Nanobody variants against a DUF1652 domain-containing protein

A tyrosine next to a proline, on a loop following a helix, was the most distinctive residue of the site on the target, a DUF1652 domain-containing protein. The site also included a largely hydrophobic helical surface and an arginine. All structures here were computer models, and every effect on binding was predicted from an assessment of those models, with nothing measured.

Target sequence: MFPLLQLCQIVESGFYPLSCTCTVNPDGSLRVTIIDPESGRVKLLITGVSTATLTSVRETANFIGELRTELKAGRRAFAG

Starting nanobody (VHH): QVQLVESGGGMVQPGGSLRLSCAASGFTMEYNMDSWVRRAPGKGPEWVSYIIDVLGVIDYADSVKGRFTISRDNAKNTLYLQMNSLKPEDTALYYCARKDIIKTEDPRPIWGQGTQVTVSS

A model of the two together, with the target as the first chain:
């Protein structure tokens, strides 16, 4: 039950020291970009993330955890 | 307002352990990033670890992974850093910091006064 701006702020916070930008698309879905600030390389780009399941702290934390797992695997992954 | 007080520092031999505490008093926001930062003699600040408890996010600097463990006791509003297998290069003044991850108007953390850790033979 977060306003979309607060949801983006929460998502952006979960990846320090990597740089995370979370923005809202015109259709209400999220775009999440995670960059290694030292190299400028994109570590993860996810577009079209539905907010329908991101309605609680627990669900948002689960989403962040999934992305952190993808980052540890060393993949340049994306999902919608 | 919110105050942070560190404790648990001291002198230990290499290979020893210490547990640092950071007691928070005053009103606390649900969406805090709590951090440990250290300053070694003659060096600038170095990030050690952070926890965002409500998100279940914990991370560590590479230099301390596997040796240090961050945790919180929410009933006591206290942040901990368990430091094992201590090395001389861990000698530093250790600070805790707290930052609200939702507010953008004043992004500055609140800092404690620091607790000294000295690892020496």
């Amino acid at each position: 039950m977060f306003p979309l701006l607060q949801l983006c702020q929460i998502v952006e916070s979960g990846f320090y020291p990597l740089s995370c930008t979370c923005t809202v698309n015109p259709d209400g879905s999220l775009r999440v970009t995670i960059i290694d600030p030292e190299s400028g390389r994109v570590k993860l780009l996810i577009t079209g993330v539905s907010t329908a399941t991101l309605t609680s702290v627990r669900e948002t934390a689960n989403f962040i955890g999934e992305l952190r797992t993808e980052l540890k695997a060393g993949r340049r992954a994306f999902a919608g | 307002q919110v105050q942070l007080v560190e404790s648990g520092g001291g002198m230990v031999q290499p290979g020893g352990s210490l547990r640092l505490s950071c007691a928070a008093s005053g009103f606390t926001m649900e969406y805090n990033m709590d951090s440990w930062v250290r300053r070694a003699p003659g060096k600038g600040p170095e990030w050690v670890s952070y926890i965002i408890d409500v998100l279940g996010v914990i991370d560590y600097a590479d230099s301390v992974k596997g040796r240090f463990t961050i945790s919180r006791d929410n009933a006591k509003n206290t942040l901990y850093l368990q430091m094992n297998s201590l090395k001389p290069e861990d000698t530093a003044l250790y600070y805790c910091a707290r930052k609200d991850i939702i507010k953008t108007e004043d992004p500055r953390p609140i800092w404690g006064q620091g607790t000294q850790v000295t690892v020496s033979s």

Residues were numbered sequentially along each chain, without an antibody numbering scheme. In the starting model, binder M33, W47 and Y50 gathered around the loop tyrosine, target Y16, and framework residue W47 also met target P17. In CDR2, binder I52 lay against target S13, binder L55 against target I10, A61 and I64, and binder D59 formed a salt bridge with target R68. Binder Y31 in CDR1 touched target F2 and V57, while binder I101 and I102 in CDR3 together covered target Q6, I10 and S13. Each trial mutated the incumbent, the best binder up to that point, and was ranked against it.

In trial 1, L55Y/I58H ranked far worse than the starting design. Binder L55 had rested on the hydrophobic patch of target I10, A61 and I64, whereas binder I58 only grazed target R68. The variant could not be placed reliably. A bulky, more polar tyrosine may have fitted the patch poorly, but the two mutations were not separated.

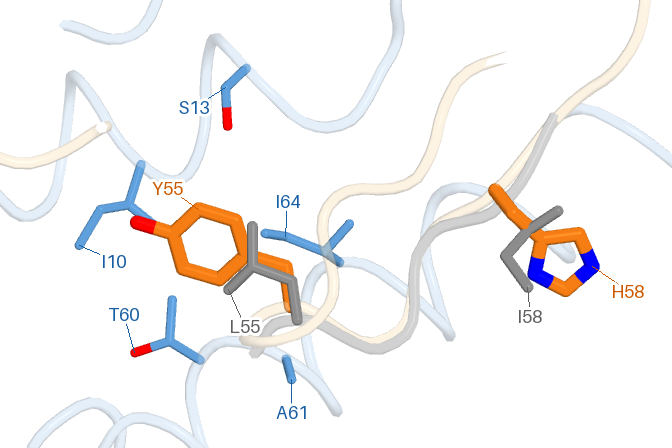
L55Y/I58H overlaid on the earlier pose near target I10, A61 and I64, with old side chains in gray, new ones in orange and target residues in blue. Here and below, any dashes link polar atoms that lie close in one sampled model; the text counts only contacts that most of the models share.

Trial 2, T104V in CDR3, left the ranking essentially unchanged and was not kept. Threonine had only brushed target Q9, and the similarly sized valine sat more fully against it. Nonpolar contact with this polar side chain apparently added little.

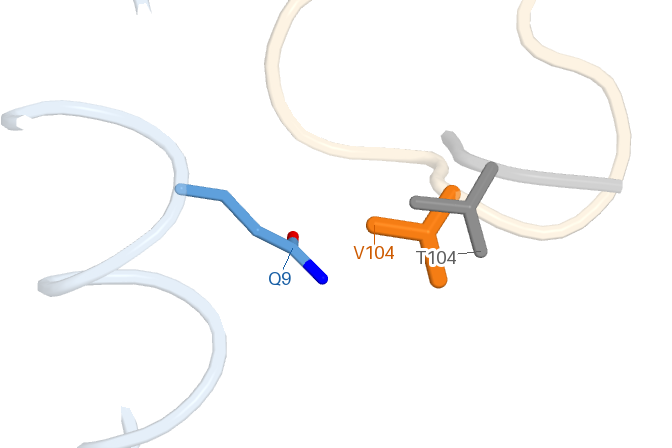
T104V beside target Q9.

With I52T in trial 3, predicted binding was far weaker. The CDR2 isoleucine had lain against target S13, and the variant had no dependable pose. Threonine retains the branching of isoleucine but is smaller and polar, so it may have covered this part of the helix less well.

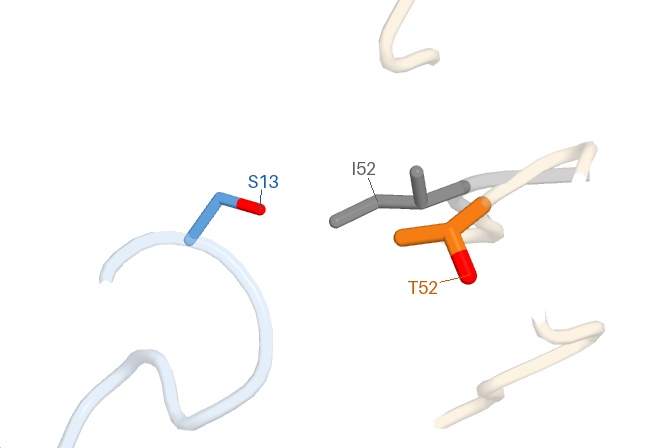
I52T overlaid on the earlier pose, with target S13.

Trial 4 introduced I101Y, which ranked worse. Binder I101 had reached from CDR3 to target I10 and S13. The tyrosine's contacts could not be established, but its long, rigid side chain plausibly needed more room than the helix surface allowed.

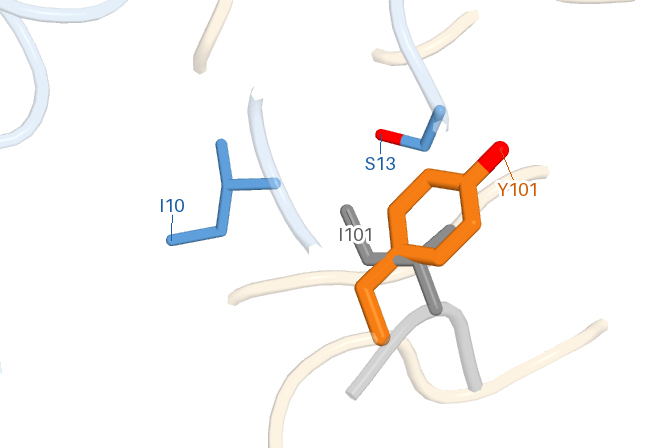
I101Y with target I10 and S13.

V54F, in trial 5, ranked better and became the incumbent. The CDR2 valine had made only marginal contact with target V57, whereas phenylalanine settled against target I10. The larger side chain probably reached hydrophobic surface that valine could not, joining binder L55, I101 and I102 around the same target residue.

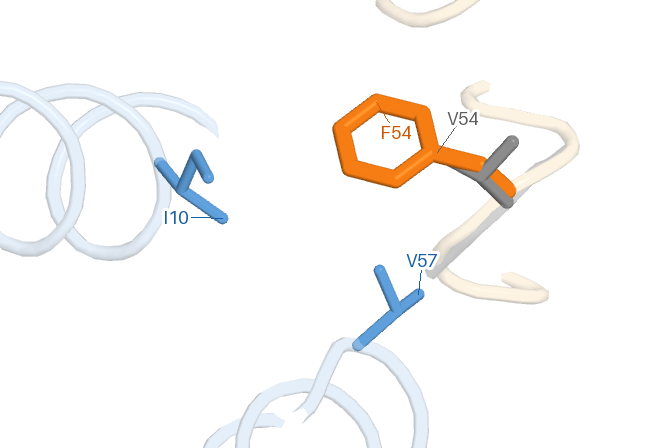
V54F with target I10 and V57.

In trial 6, I101F made predicted binding far weaker. No trustworthy pose showed what replaced the isoleucine's contacts with target I10 and S13. Since tyrosine had also lost ground here, the aromatic ring was a likelier cause than the hydroxyl, suggesting a space suited to a compact aliphatic side chain.

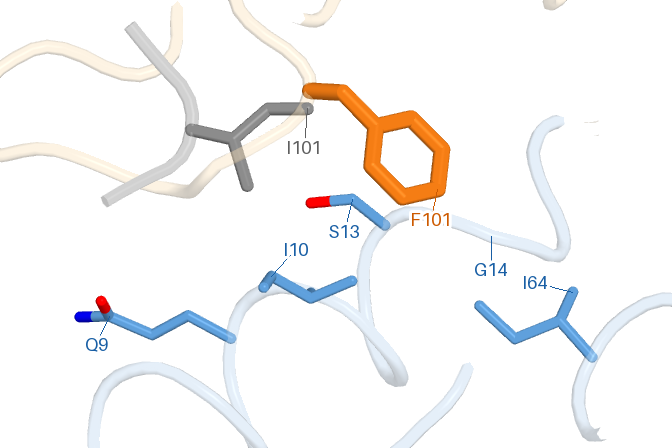
I101F among target Q9, I10, S13, G14 and I64.

The mutation in trial 7, F54S, ranked far worse. It removed the ring that lay on target I10 and left the binder's placement uncertain. A small, polar serine would offer little to that isoleucine, consistent with a preference for hydrophobic bulk at binder position 54.

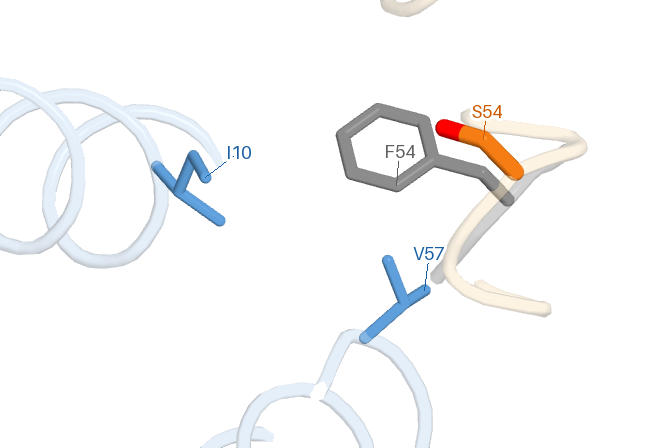
F54S with target I10 and V57.

Trial 8 combined Y50M/I102T, and predicted binding was much weaker. In the incumbent, binder Y50 lay against target Y16 and hydrogen-bonded to its backbone and to target R68, while binder I102 covered target Q6 and I10. Methionine lacks the ring and hydroxyl, and threonine offers less nonpolar surface than isoleucine. Either loss could have mattered, and the variant's pose was unresolved.

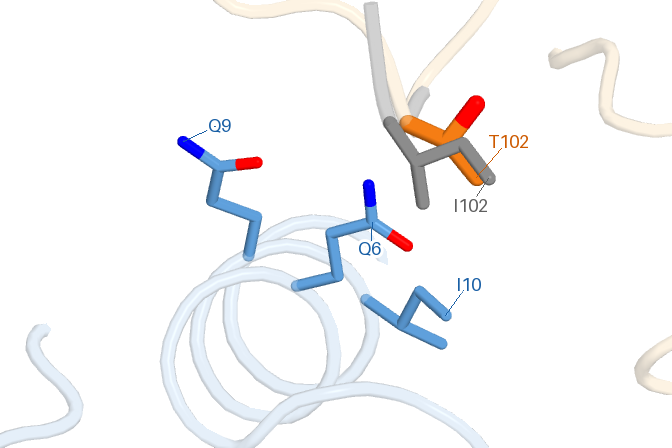
The I102T mutation with target Q6, Q9 and I10.

D59L ranked far worse in trial 9. The CDR2 aspartate had formed the salt bridge to target R68, and no reliable complex was obtained without it. Leucine is similarly branched but uncharged, which pointed to the carboxylate as the useful feature.

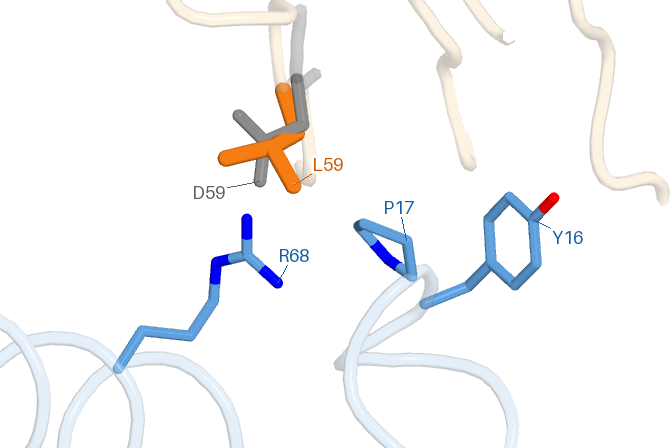
D59L with target Y16, P17 and R68.

In trial 10, Y50E/V57L ranked far below the incumbent. Binder Y50 had linked target Y16 and R68, and binder V57 in CDR2 had leaned on that arginine. The new contacts were uncertain. Glutamate might in principle pair with arginine, but it could neither supply an aromatic face nor donate a hydrogen bond to the loop. The leucine's own effect remained unknown.

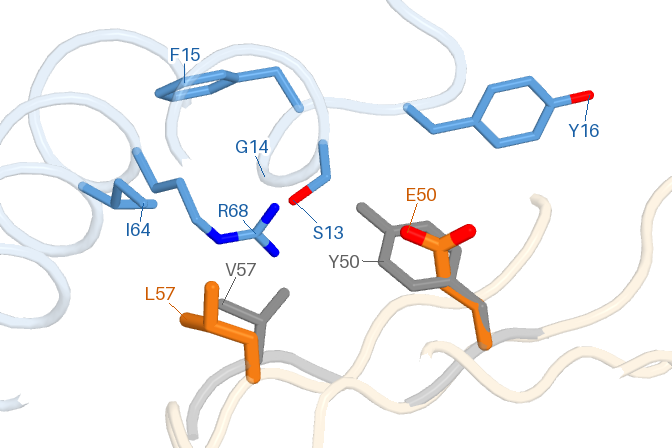
Y50E/V57L overlaid on the earlier pose, with target G14, F15, Y16, I64 and R68.

Trial 11 tested Y50F alone, and predicted binding was far weaker. Phenylalanine preserved the ring that had met target Y16, yet the variant could not be positioned with confidence. Because only the hydroxyl was removed, the result suggested that hydrogen bonding to the target Y16 backbone and to target R68 was central to this residue's role.

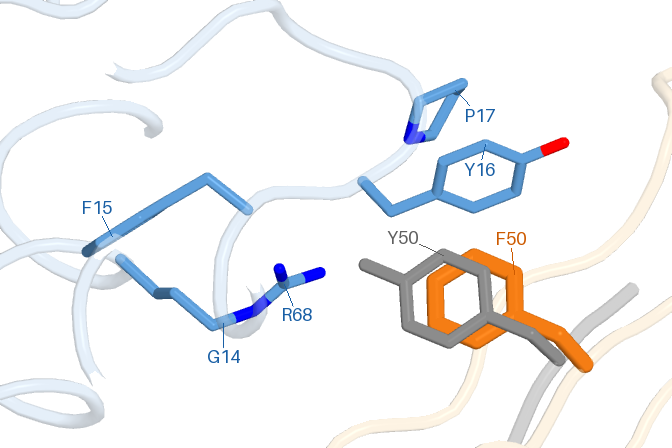
Y50F with target G14, F15, Y16, P17 and R68.

Y50F/I52Q, in trial 12, also ranked far worse and gave no dependable pose. Along with the lost hydroxyl, a flexible polar glutamine replaced the isoleucine on target S13. Y50F alone had caused a large drop, so this trial said little about the glutamine.

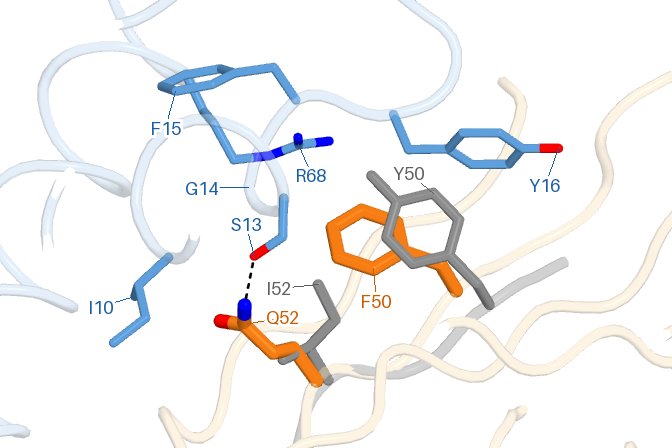
Y50F/I52Q with target I10, S13, Y16 and R68.

In trial 13, V57I strengthened predicted binding and was carried forward alongside V54F. Binder residue 57 rested on target R68 both before and after the mutation. With no new partner to explain the gain, the extra carbon may simply have fitted more closely along the arginine, whose aliphatic stem can accept hydrophobic contact while its charged tip makes polar bonds.

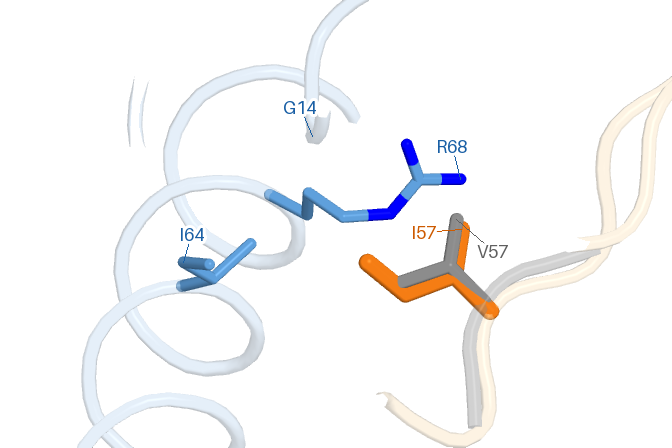
Binder V57I with target G14, I64 and R68.

Trial 14, Y31S, ranked far worse than the new incumbent. The CDR1 tyrosine had lain against target F2, but serine made no persistent contact with the target. Binder I101 also lost its contact with target I10, so the aromatic pairing may have helped to seat CDR3 as well.

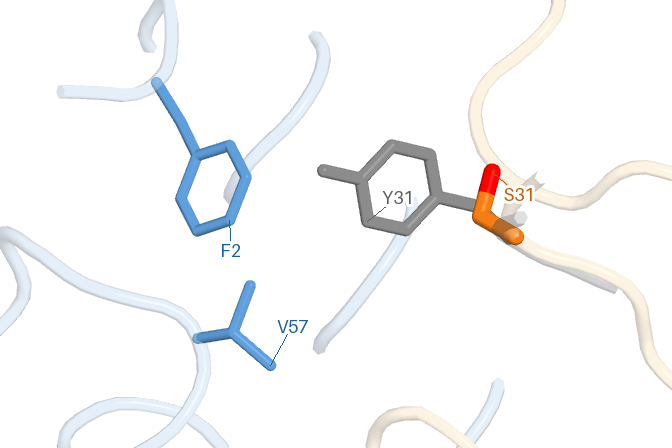
Y31S with target F2 and V57.

Y50F/D59R gave much weaker predicted binding in trial 15. The pair removed the hydroxyl that had bonded to target Y16 and R68 and replaced the arginine's acidic partner with another positive charge. Repulsion was plausible, but the pose was uncertain and Y50F could have accounted for a large drop by itself.

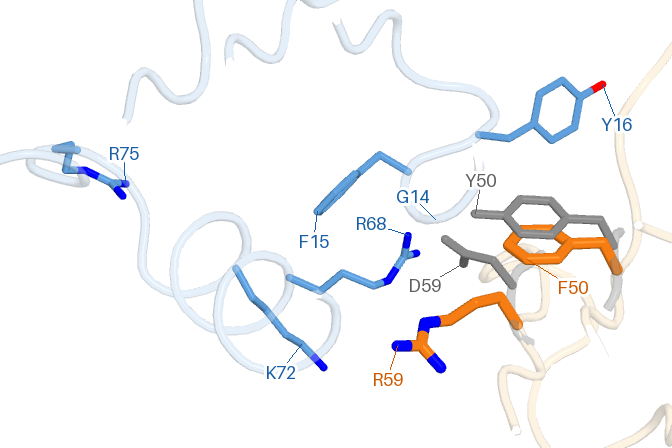
Y50F/D59R with target Y16, R68, K72 and R75.

In trial 16, T104D ranked about level with the incumbent, which was retained. Aspartate formed a hydrogen bond to target Q9, which threonine had scarcely reached. Such a bond may merely replace bonds to water. Neither this polar contact nor the earlier valine contact brought an evident benefit.

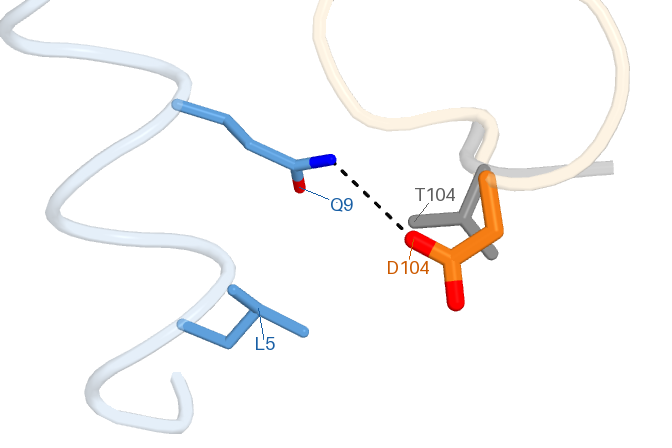
T104D with target L5 and Q9.

The pair in trial 17, Y50N/F54L, ranked far worse. The short asparagine only skimmed target Y16 and made none of the tyrosine's hydrogen bonds. Binder F54 had by then touched both target I10 and V57, and leucine kept only the latter. Binder L55 also lost target I64, and binder I57 lost target R68. CDR2 thus appeared to loosen broadly, although neither mutation could be assigned the blame alone.

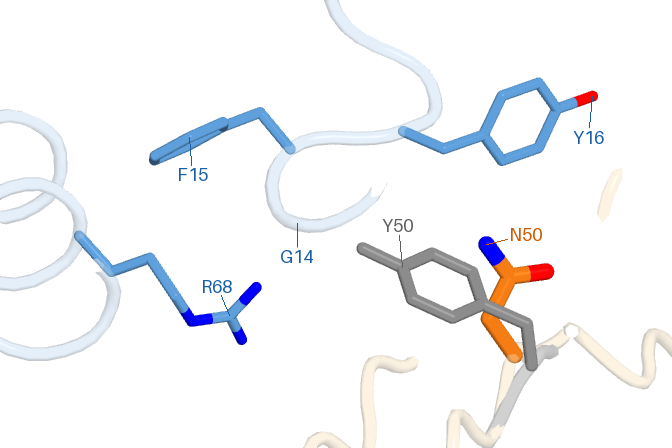
The Y50N mutation with target G14, F15, Y16 and R68.

Trial 18 introduced M29S/D34M, which ranked better and became the incumbent. Neither CDR1 position held a lasting contact with the target before or after, so the contacts did not explain the gain. An indirect effect on the loop bearing binder Y31 and M33 was possible, through either mutation or both.

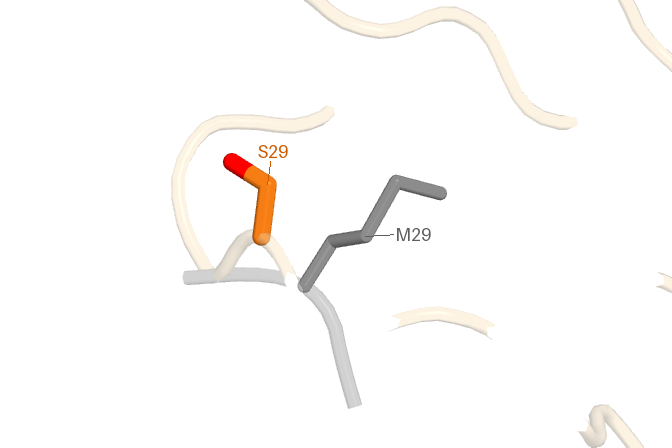
The M29S mutation, with no target residue near enough to be drawn.

With I52L/I102M in trial 19, predicted binding was far weaker. Binder residue 52 still lay on target S13, binder residue 102 still met target F2, Q6 and I10, and binder I57 even gained contact with target I64. These contacts did not account for the drop. Both mutations removed a side chain branched close to the backbone, so shape or rigidity may have mattered at one or both positions.

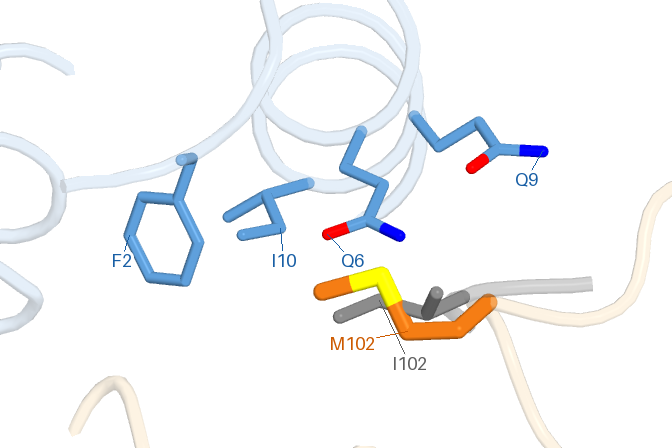
The I102M mutation with target F2, Q6, Q9 and I10.

The best design overall was the incumbent from trial 18, carrying M29S/D34M/V54F/V57I. It ranked far better than the start, and its interface was predicted with moderate confidence.

Final nanobody: QVQLVESGGGMVQPGGSLRLSCAASGFTSEYNMMSWVRRAPGKGPEWVSYIIDFLGIIDYADSVKGRFTISRDNAKNTLYLQMNSLKPEDTALYYCARKDIIKTEDPRPIWGQGTQVTVSS

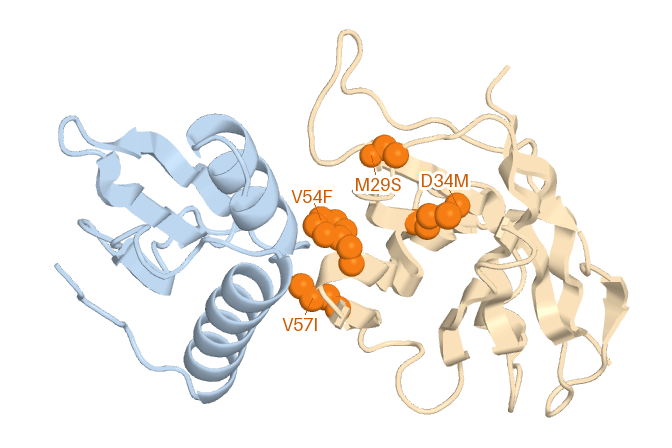
The whole final complex, with the target in pale blue, the binder in pale orange and side chains that differ from the start as orange spheres.

Taken together, the predictions favored a binder that joined specific polar bonds at target Y16 and R68 to hydrophobic cover around target I10. The polar side called for tyrosine, hydroxyl included, at binder position 50 and aspartate at 59, with isoleucine preferred to valine at 57. Binder M33 and W47 flanked the target loop but were never varied. The hydrophobic side favored phenylalanine at binder position 54, isoleucines at 52 and 101, and tyrosine at 31 against target F2. Binder L55 and I102 also seemed worth retaining, as did S29 with M34, although the evidence for these came only from paired mutations. Binder position 104 tolerated threonine, valine or aspartate.

The predictions disfavored small polar residues at binder positions 31, 52 and 54, aromatic rings at 101, and loss of the hydroxyl at 50 or the negative charge at 59. Even conservative hydrophobic replacements at 52 and 102 ranked far worse when made together, so the predicted preference appeared to extend to side-chain shape as well as chemical class.